User: The surface of interest on the target, a Clostridium phosphoesterase, is a stretch of β-strand with the loop leading into it and a nearby helix. What does a minibinder need in order to cover it?

Target sequence: MLVAVVSDSHNNSEAVDLAKKAISKCDVLLFLGDGEGDLENLTEGFKGEVYAVCGNCDFKMINPVERIVILNDKKIYMTHGNKYNVNFGFNSIYYRGREVDADIVLYGHTHIPMIKHEGDMIIMNPGSVSSGRGVKFRMSIGYLKIVKNQPVEAFIEELK

Starting binder: MLRLKFEAYNRDGDLITVIIEHTEKSWKITFEKDGLWAMYRLPPDATLEEVLEFAFERLYFNQ

Structure prediction before any mutation:
């Protein structure tokens, strides 16, 4: 199972068009917020499952603020992260992941791509598809490769 | 502080646990089935009627 992780599209139609191509081979899309209005275009023609949360810029409250999904027996906690002070580090969201017994914690908001392994838990921010703030990528997307009874593979790629 | 918990069928006939909580900062509406869950927040000054309408809209028309 190949999972796309997309965040912080911020109504950038060019970035959304690039993201549509990047997710086309994936089985699942996980969207982490700040672009809730982009989901219709992003998912046009996408055949996989779509799960989303809303961010601090998503004022229509169409999607939940946090959720748990299970993919191939892996428990995935999704939040935008704006409620967990993620600009000052990941400690609060780590403890939330522990509280809900997550295998994978996904957050956005910072526009900075990050993968951290804390024991058996993976914490990932895919960065922003439209406006990265880190030193590595200006536009990025995350992926999870989830095979039942195998360790999860997580990676981040530049969106071109 | 108000907390409601009940079960209801969604559009697809699945039995969903609904938990509604009123805190000082927000309403929290949680939908749960088989370890899967999603939580929505509404403004703390929303009425219970508005919150229930939101919850049944999500239960019946959305997933």
């Amino acid at each position: 199972m190949l999972v796309a992780v997309v965040s912080d599209s911020h109504n950038n139609s060019e970035a959304v068009d690039l993201a549509k191509k990047a997710i086309s081979k994936c089985d699942v899309l996980l969207f982490l917020g700040d672009g809730e209005g982009d989901l219709e275009n992003l998912t046009e023609g996408f055949k996989g499952e779509v799960y989303a949360v809303c961010g601090n810029c998503d004022f229509k409250m169409i999607n939940p603020v946090e959720r748990i999904v299970i993919l191939n027996d892996k428990k995935i906690y999704m939040t935008h992260g704006n409620k967990y002070n993620v600009n000052f580090g990941f400690n609060s969201i780590y403890y939330r992941g522990r509280e809900v017994d997550a295998d994978i914690v996904l957050y956005g908001h910072t526009h900075i791509p990050m993968i951290k392994h804390e024991g058996d838990m993976i914490i990932m921010n895919p960065g922003s598809v439209s406006s990265g703030r880190g030193v590595k990528f200006r536009m990025s997307i995350g992926y999870l490769k989830i095979v039942k009874n195998q360790p999860v593979e997580a990676f981040i790629e530049e969106l071109k | 502080m108000l907390r409601l918990k009940f079960e209801a069928y969604n559009r697809d006939g699945d039995l969903i646990t609904v938990i509604i909580e009123h805190t000082e900062k927000s309403w929290k509406i949680t939908f749960e089935k088989d370890g899967l869950w999603a939580m929505y927040r509404l403004p703390p000054d929303a009425t219970l009627e508005e919150v229930l309408e939101f919850a049944f809209e999500r239960l019946y028309f959305n997933q």

Expert: The starting binder has no reliably predicted position on that surface. We can follow single changes, each made on the best design so far and compared with it. However plausible they look, all the structures and binding effects here are computed, not measured.

User: Gain, loss or no change from p.Arg41Trp?

Expert: No real change is predicted, so the starting design stays. This swaps a positive side chain on the binder's fourth strand for a large aromatic one. Neither version settles convincingly on the target, leaving no contacts to compare.

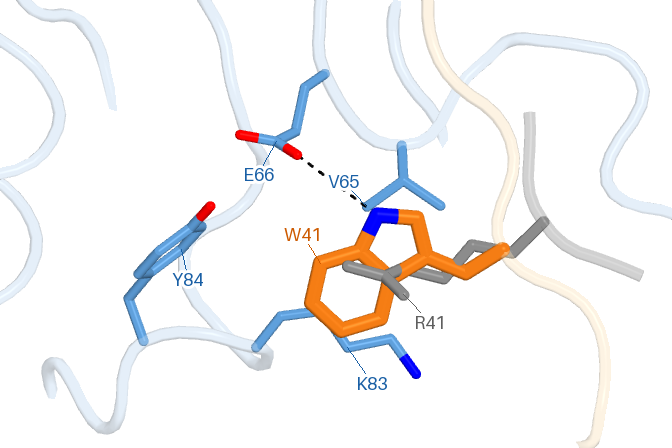
The p.Arg41Trp site, with the old side chain gray, the new one orange, and target Val65, Glu66, Lys83 and Tyr84 blue. Each close-up shows one of several predicted models, with close polar atoms joined by dashes; the discussion ignores those that don't recur across predictions.

User: Does p.Trp37His reduce the binder's affinity for the target?

Expert: No, predicted affinity seems steady, and Trp37 stays. Histidine puts a smaller, more polar ring on the same strand. With the binder's placement uncertain either way, the tie says little about this position.

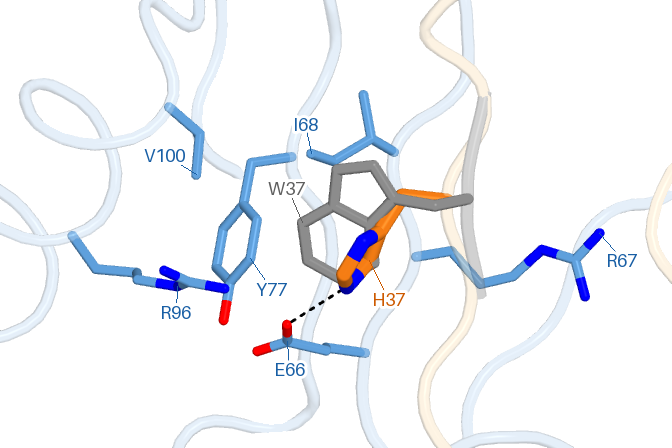
The p.Trp37His site with target Glu66, Arg67, Ile68, Tyr77 and Val100.

User: After p.Leu42Val, does binding go down?

Expert: No, it stays about level in the prediction. Shortening this hydrophobic side chain on the fourth strand still leaves the binder without a definite position, and Leu42 is retained.

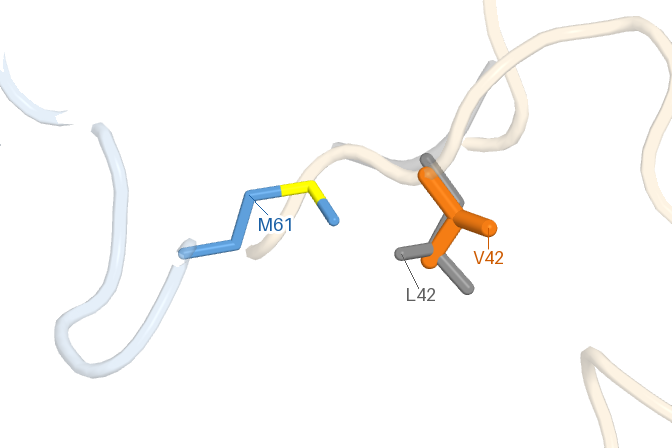
The p.Leu42Val site with target Met61.

User: Does p.Asn62Leu loosen the binder's hold on the target?

Expert: No, the modelled hold becomes firmer, and this is now the best design so far. A hydrophobic side chain replaces an amide in the binder's terminal loop, and the complex takes on a defined arrangement. Leu62 itself makes no consistent target contact, so direct contacts don't explain the gain.

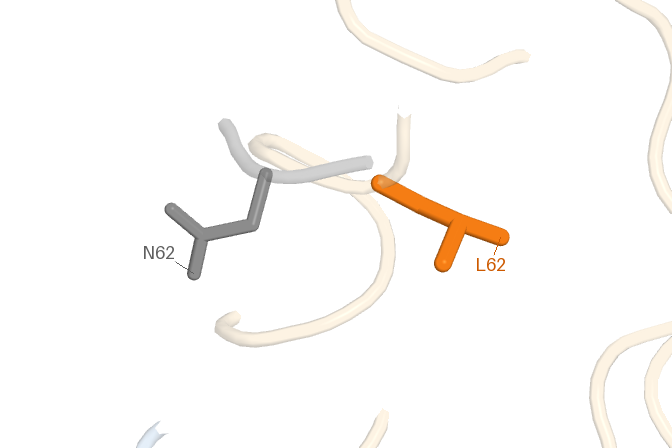
The p.Asn62Leu site, with no target residue near enough to draw.

User: What happens to binding when the binder carries p.Phe54Val?

Expert: Binding is predicted to deteriorate, so Phe54 stays. From the binder's first helix, its ring rests against target Met61, whereas the valine variant has no dependable placement. Aromatic rings pair well with methionine, and valine is probably too short to substitute.

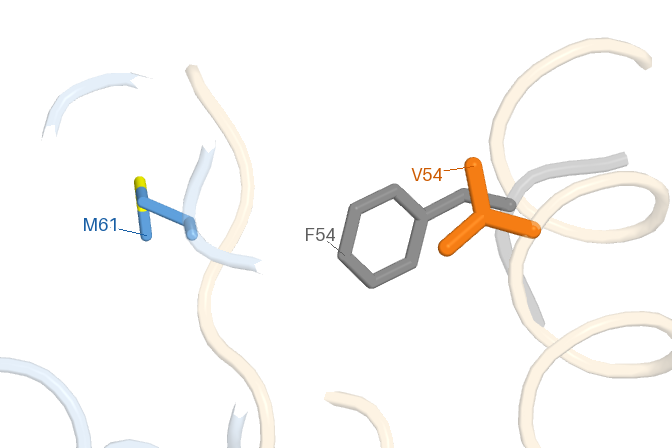
The p.Phe54Val site with target Met61.

User: True or false: with p.Tyr40Met, the binder binds less well than the best design so far.

Expert: True, it is expected to bind less well. Tyr40, on the binder's fourth strand, hydrogen-bonds to the backbone of target Ile62 and lies against target Asn63 and Pro64. With methionine the docking becomes uncertain, plausibly because both ring and hydroxyl are gone. Tyr40 is kept.

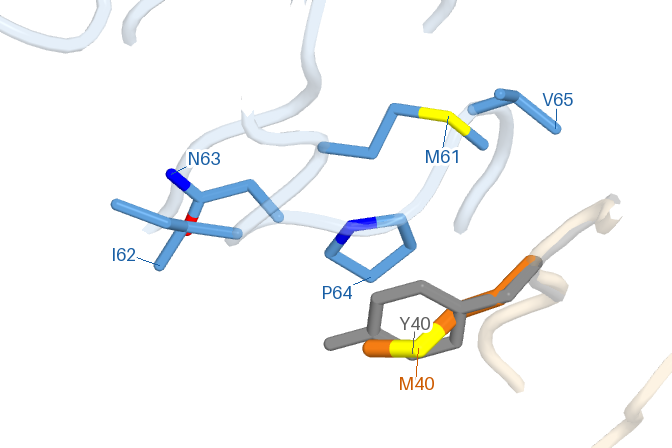
The p.Tyr40Met site with target Ile62, Asn63 and Pro64.

User: Gain, loss or no change from p.Arg41Tyr?

Expert: A large predicted gain, and Tyr41 is carried forward. The binder's arginine touches target Val65 and Lys83, putting two positive charges close together. Tyrosine keeps both contacts, and also meets and hydrogen-bonds to target Glu66. Relief of repulsion and the new bond probably both help. Tryptophan also removed the charge, but in a design with no settled position, so the two steps aren't directly comparable.

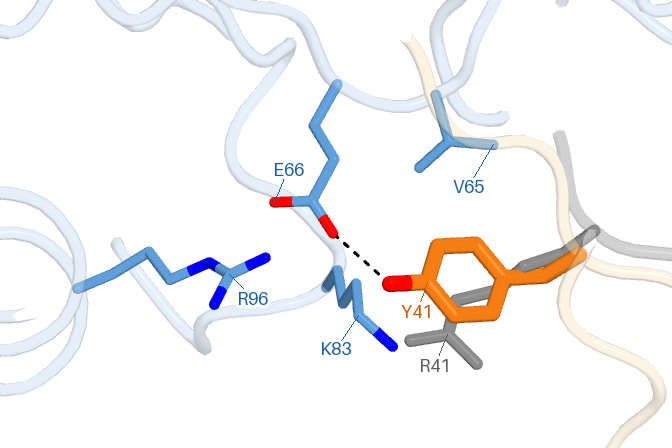
The p.Arg41Tyr site with target Val65, Glu66 and Lys83.

User: Does p.Trp37Leu reduce affinity?

Expert: Yes, computed affinity falls sharply, so Trp37 stays. In the docked binder, it spreads across target Glu66, Arg67, Ile68, Tyr77 and Val100. Leucine keeps only the backbone hydrogen bond with target Ile68, apparently being too small to span the patch. Other contacts shift too: binder Tyr40 loses its bond to the backbone of target Ile62, while binder Arg58 gains one.

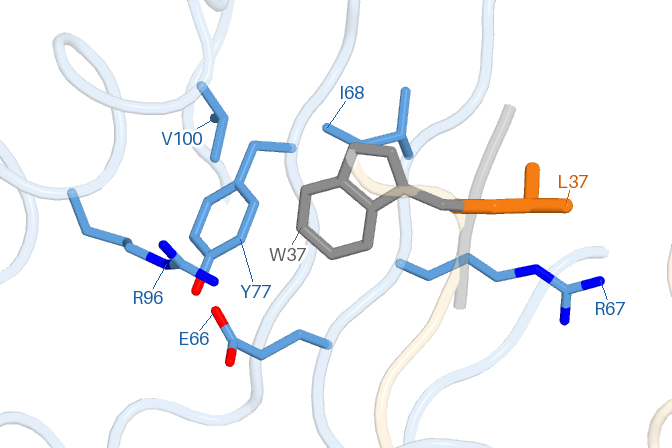
The p.Trp37Leu site with target Glu66, Arg67, Ile68, Tyr77 and Val100.

User: After p.Tyr41Asp, does binding go down?

Expert: Yes, predicted binding drops a long way, and Tyr41 remains. Aspartate still touches target Val65 and forms a salt bridge with target Lys83, but loses the packing and hydrogen bond with target Glu66. Pairing charges apparently cannot replace the ring's fit, and an acid near that glutamate may carry its own cost.

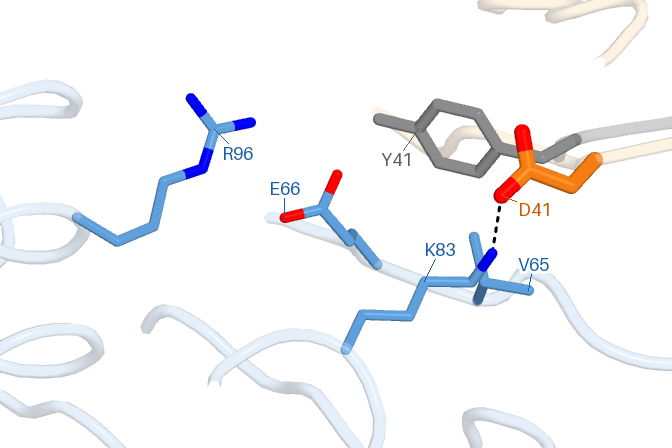
The p.Tyr41Asp site with target Val65, Glu66 and Lys83.

User: Does p.Gln63Arg weaken the binder's hold?

Expert: No, the modelled hold is essentially unaffected, and the change isn't adopted. Gln63, the binder's last residue, hydrogen-bonds through its backbone to target Arg67. Arginine only grazes target Tyr51 and Arg67, which suggests that this bond alone contributes little.

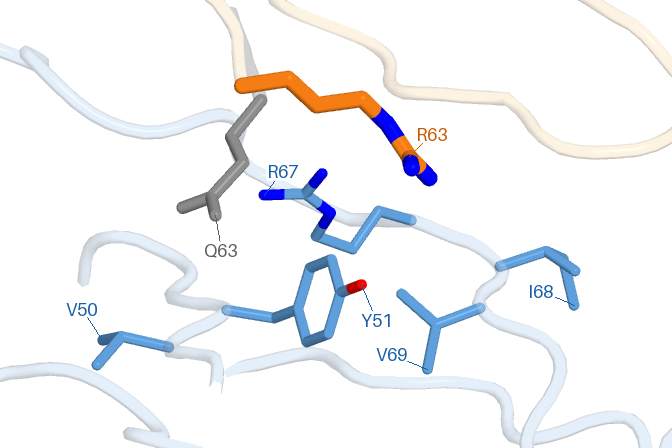
The p.Gln63Arg site with target Val50, Tyr51 and Arg67.

User: What happens to binding with p.Leu36Lys?

Expert: It is predicted to stay level, so the step isn't kept. Leu36, on the binder's fourth strand, contacts target Val69 and Ile70, while lysine reaches only the latter. Its hydrocarbon stem may stand in for leucine while its charge points toward solvent.

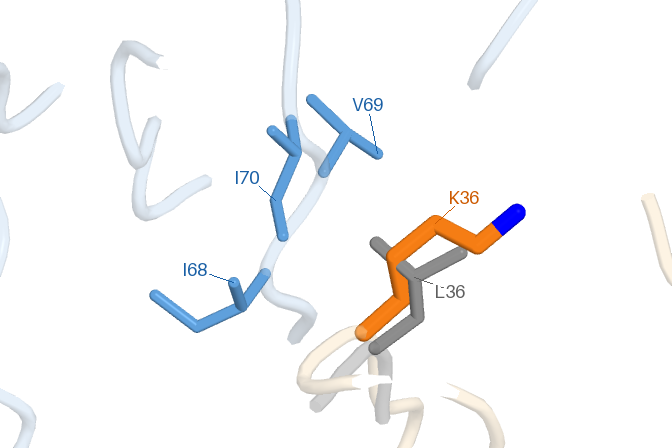
The p.Leu36Lys site with target Ile68, Val69 and Ile70.

User: True or false: with p.Gln63Asn, the binder no longer binds as well as the best design so far.

Expert: False; it is predicted to bind better, and Asn63 joins the design. It keeps the backbone hydrogen bond to target Arg67, adds a bond to the backbone of target Val50, and nestles against target Tyr51. Being one carbon shorter seems to put the amide where it can find a partner.

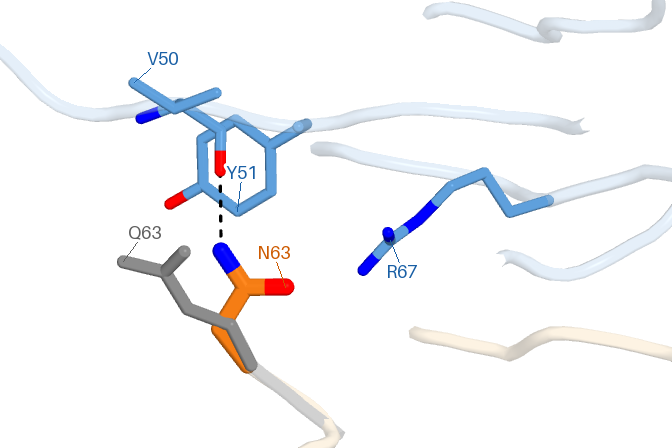
The p.Gln63Asn site with target Val50, Tyr51 and Arg67.

User: Gain, loss or no change from p.Met39Glu?

Expert: A large predicted loss, so Met39 stays. This residue on the binder's fourth strand pairs backbone to backbone with target Val65 and Glu66, and leans on the latter. The glutamate variant cannot be placed reliably. A likely reason is that adjacent negative charges disrupt the strand pairing.

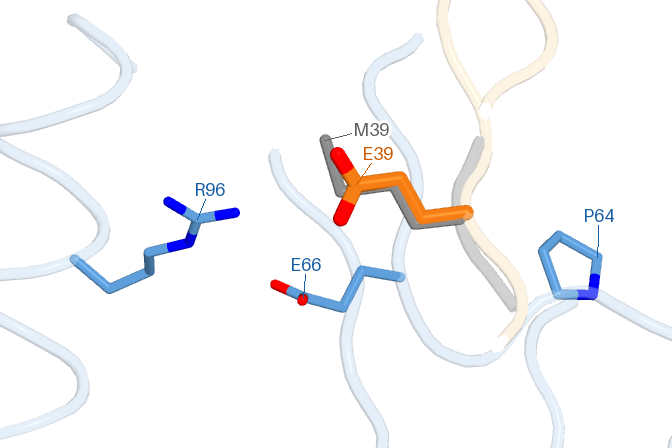
The p.Met39Glu site with target Pro64, Glu66 and Arg96.

User: Does p.Asn63Tyr reduce affinity?

Expert: Yes, predicted affinity decreases, and the binder keeps Asn63. Tyrosine merely brushes target Arg67, giving up the hydrogen bonds to target Val50 and Arg67 and the contact with target Tyr51. Binder Arg58 also comes away from target Ile62. The ring probably cannot fit where the small amide does.

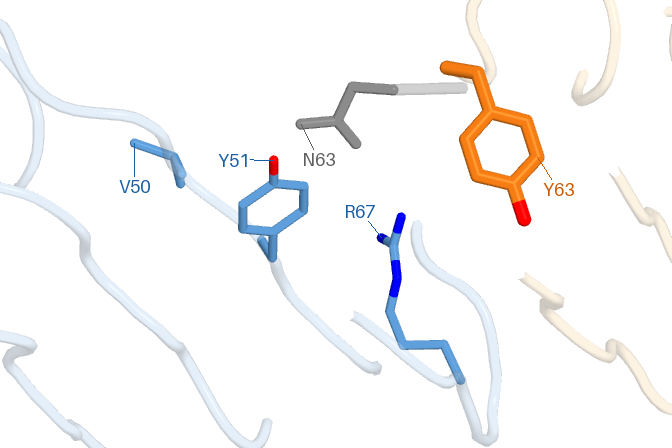
The p.Asn63Tyr site with target Val50, Tyr51 and Arg67.

User: After p.Trp37Asn, does binding go down?

Expert: Yes, it goes down in the prediction, so Trp37 remains. Asparagine retains the backbone bond and packing with target Ile68 but loses the rest of the patch, while binder Asn63 gains a hydrogen bond to target Arg67. Leucine also fell short, so tryptophan's breadth seems to matter more than hydrophobicity alone.

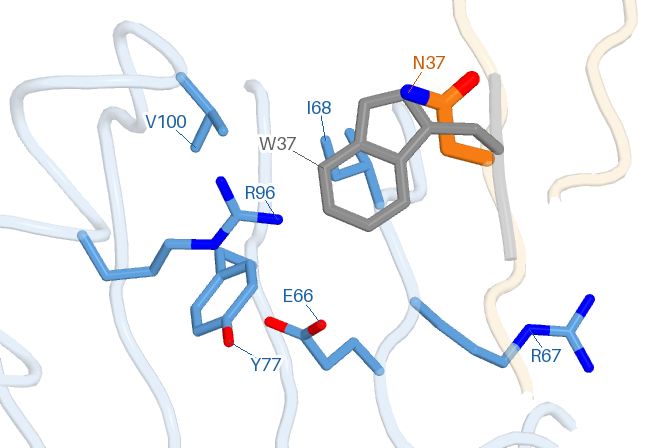
The p.Trp37Asn site with target Glu66, Arg67, Ile68, Tyr77 and Val100.

User: Does p.Tyr40Lys reduce how well the binder holds on?

Expert: Yes, the modelled hold is greatly reduced, and Tyr40 stays. Tyrosine lies along target Ile62, Asn63 and Pro64 and bonds to that loop's backbone, whereas the lysine variant has no trustworthy position. Together with the methionine result, this suggests that a flexible chain is a poor substitute for the rigid, hydroxyl-bearing ring.

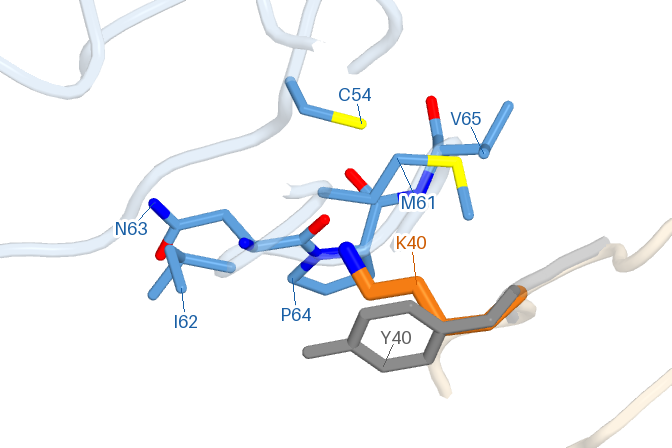
The p.Tyr40Lys variant laid onto the earlier design's pose, with target Ile62, Asn63 and Pro64.

User: What happens to binding with p.Leu42Phe?

Expert: It is expected to deteriorate, so Leu42 is kept. Both side chains only skim target Met61, which doesn't explain the loss. Elsewhere, binder Asn63 leaves target Tyr51 and binder Leu62 meets target Pro64, so the extra bulk may act indirectly by shifting the binder's tail.

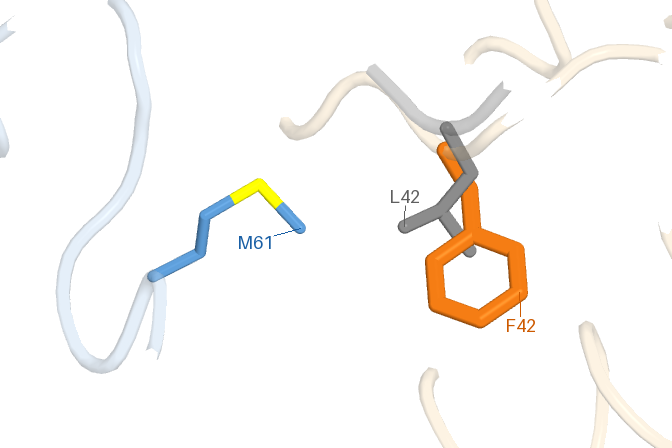
The p.Leu42Phe site with target Met61.

User: True or false: with p.Leu36Val, the binder binds less well than the best design so far.

Expert: False; computed binding improves, and Val36 is adopted. It keeps the contact with target Ile70 and drops the one with target Val69, while binder Leu62 comes to rest on target Pro64. Lysine had the same local contact without a gain, so the benefit may come from valine's preference for β-strands or a subtle reseating of the binder.

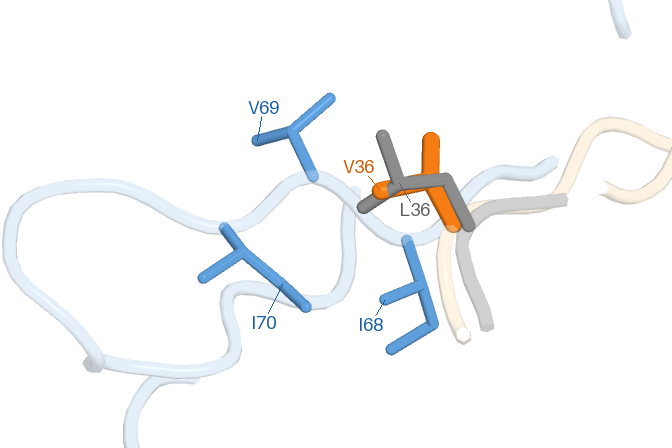
The p.Leu36Val site with target Ile68, Val69 and Ile70.

User: Which design comes out best overall?

Expert: The one carrying p.Leu36Val, p.Arg41Tyr, p.Asn62Leu and p.Gln63Asn. It has a confidently modelled interface and is predicted to bind far better than the start.

Its sequence: MLRLKFEAYNRDGDLITVIIEHTEKSWKITFEKDGVWAMYYLPPDATLEEVLEFAFERLYFLN

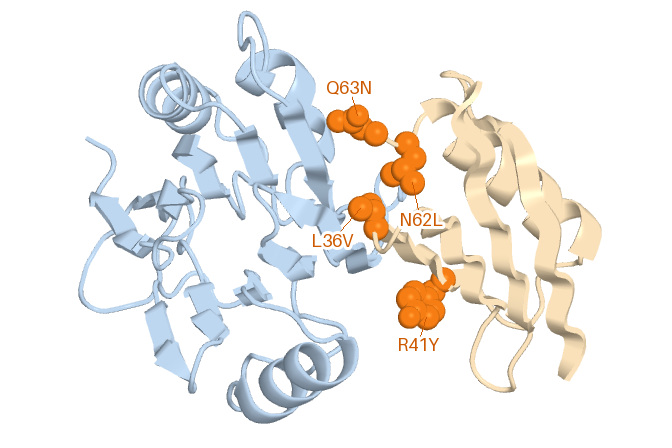
The whole final complex, with the target pale blue, the binder pale orange, and side chains that differ from the start as orange spheres.

User: So what does this target want from a binder?

Expert: The predictions favor a strand that pairs with the backbone of target Val65, Glu66 and Ile68 through binder positions 37 and 39. Along it, they favor three aromatic side chains: broad Trp37 reaching target Tyr77 and Val100, Tyr40 bonding to the backbone of target Ile62, and neutral Tyr41 beside target Glu66 and Lys83.

Around that core, binder Phe54 covers target Met61, and binder Arg58, which was never varied, bonds to the same loop's backbone. At the edges, the favored binder residues are compact Val36 against target Ile70, hydrophobic Leu62 by target Pro64, and the short amide of Asn63 by target Val50 and Tyr51.

The predictions argue against shrinking the binder's rings at 37 or 54, using flexible chains at 40, placing an acid at 39 or either charge at 41, and adding bulky rings at 42 or 63.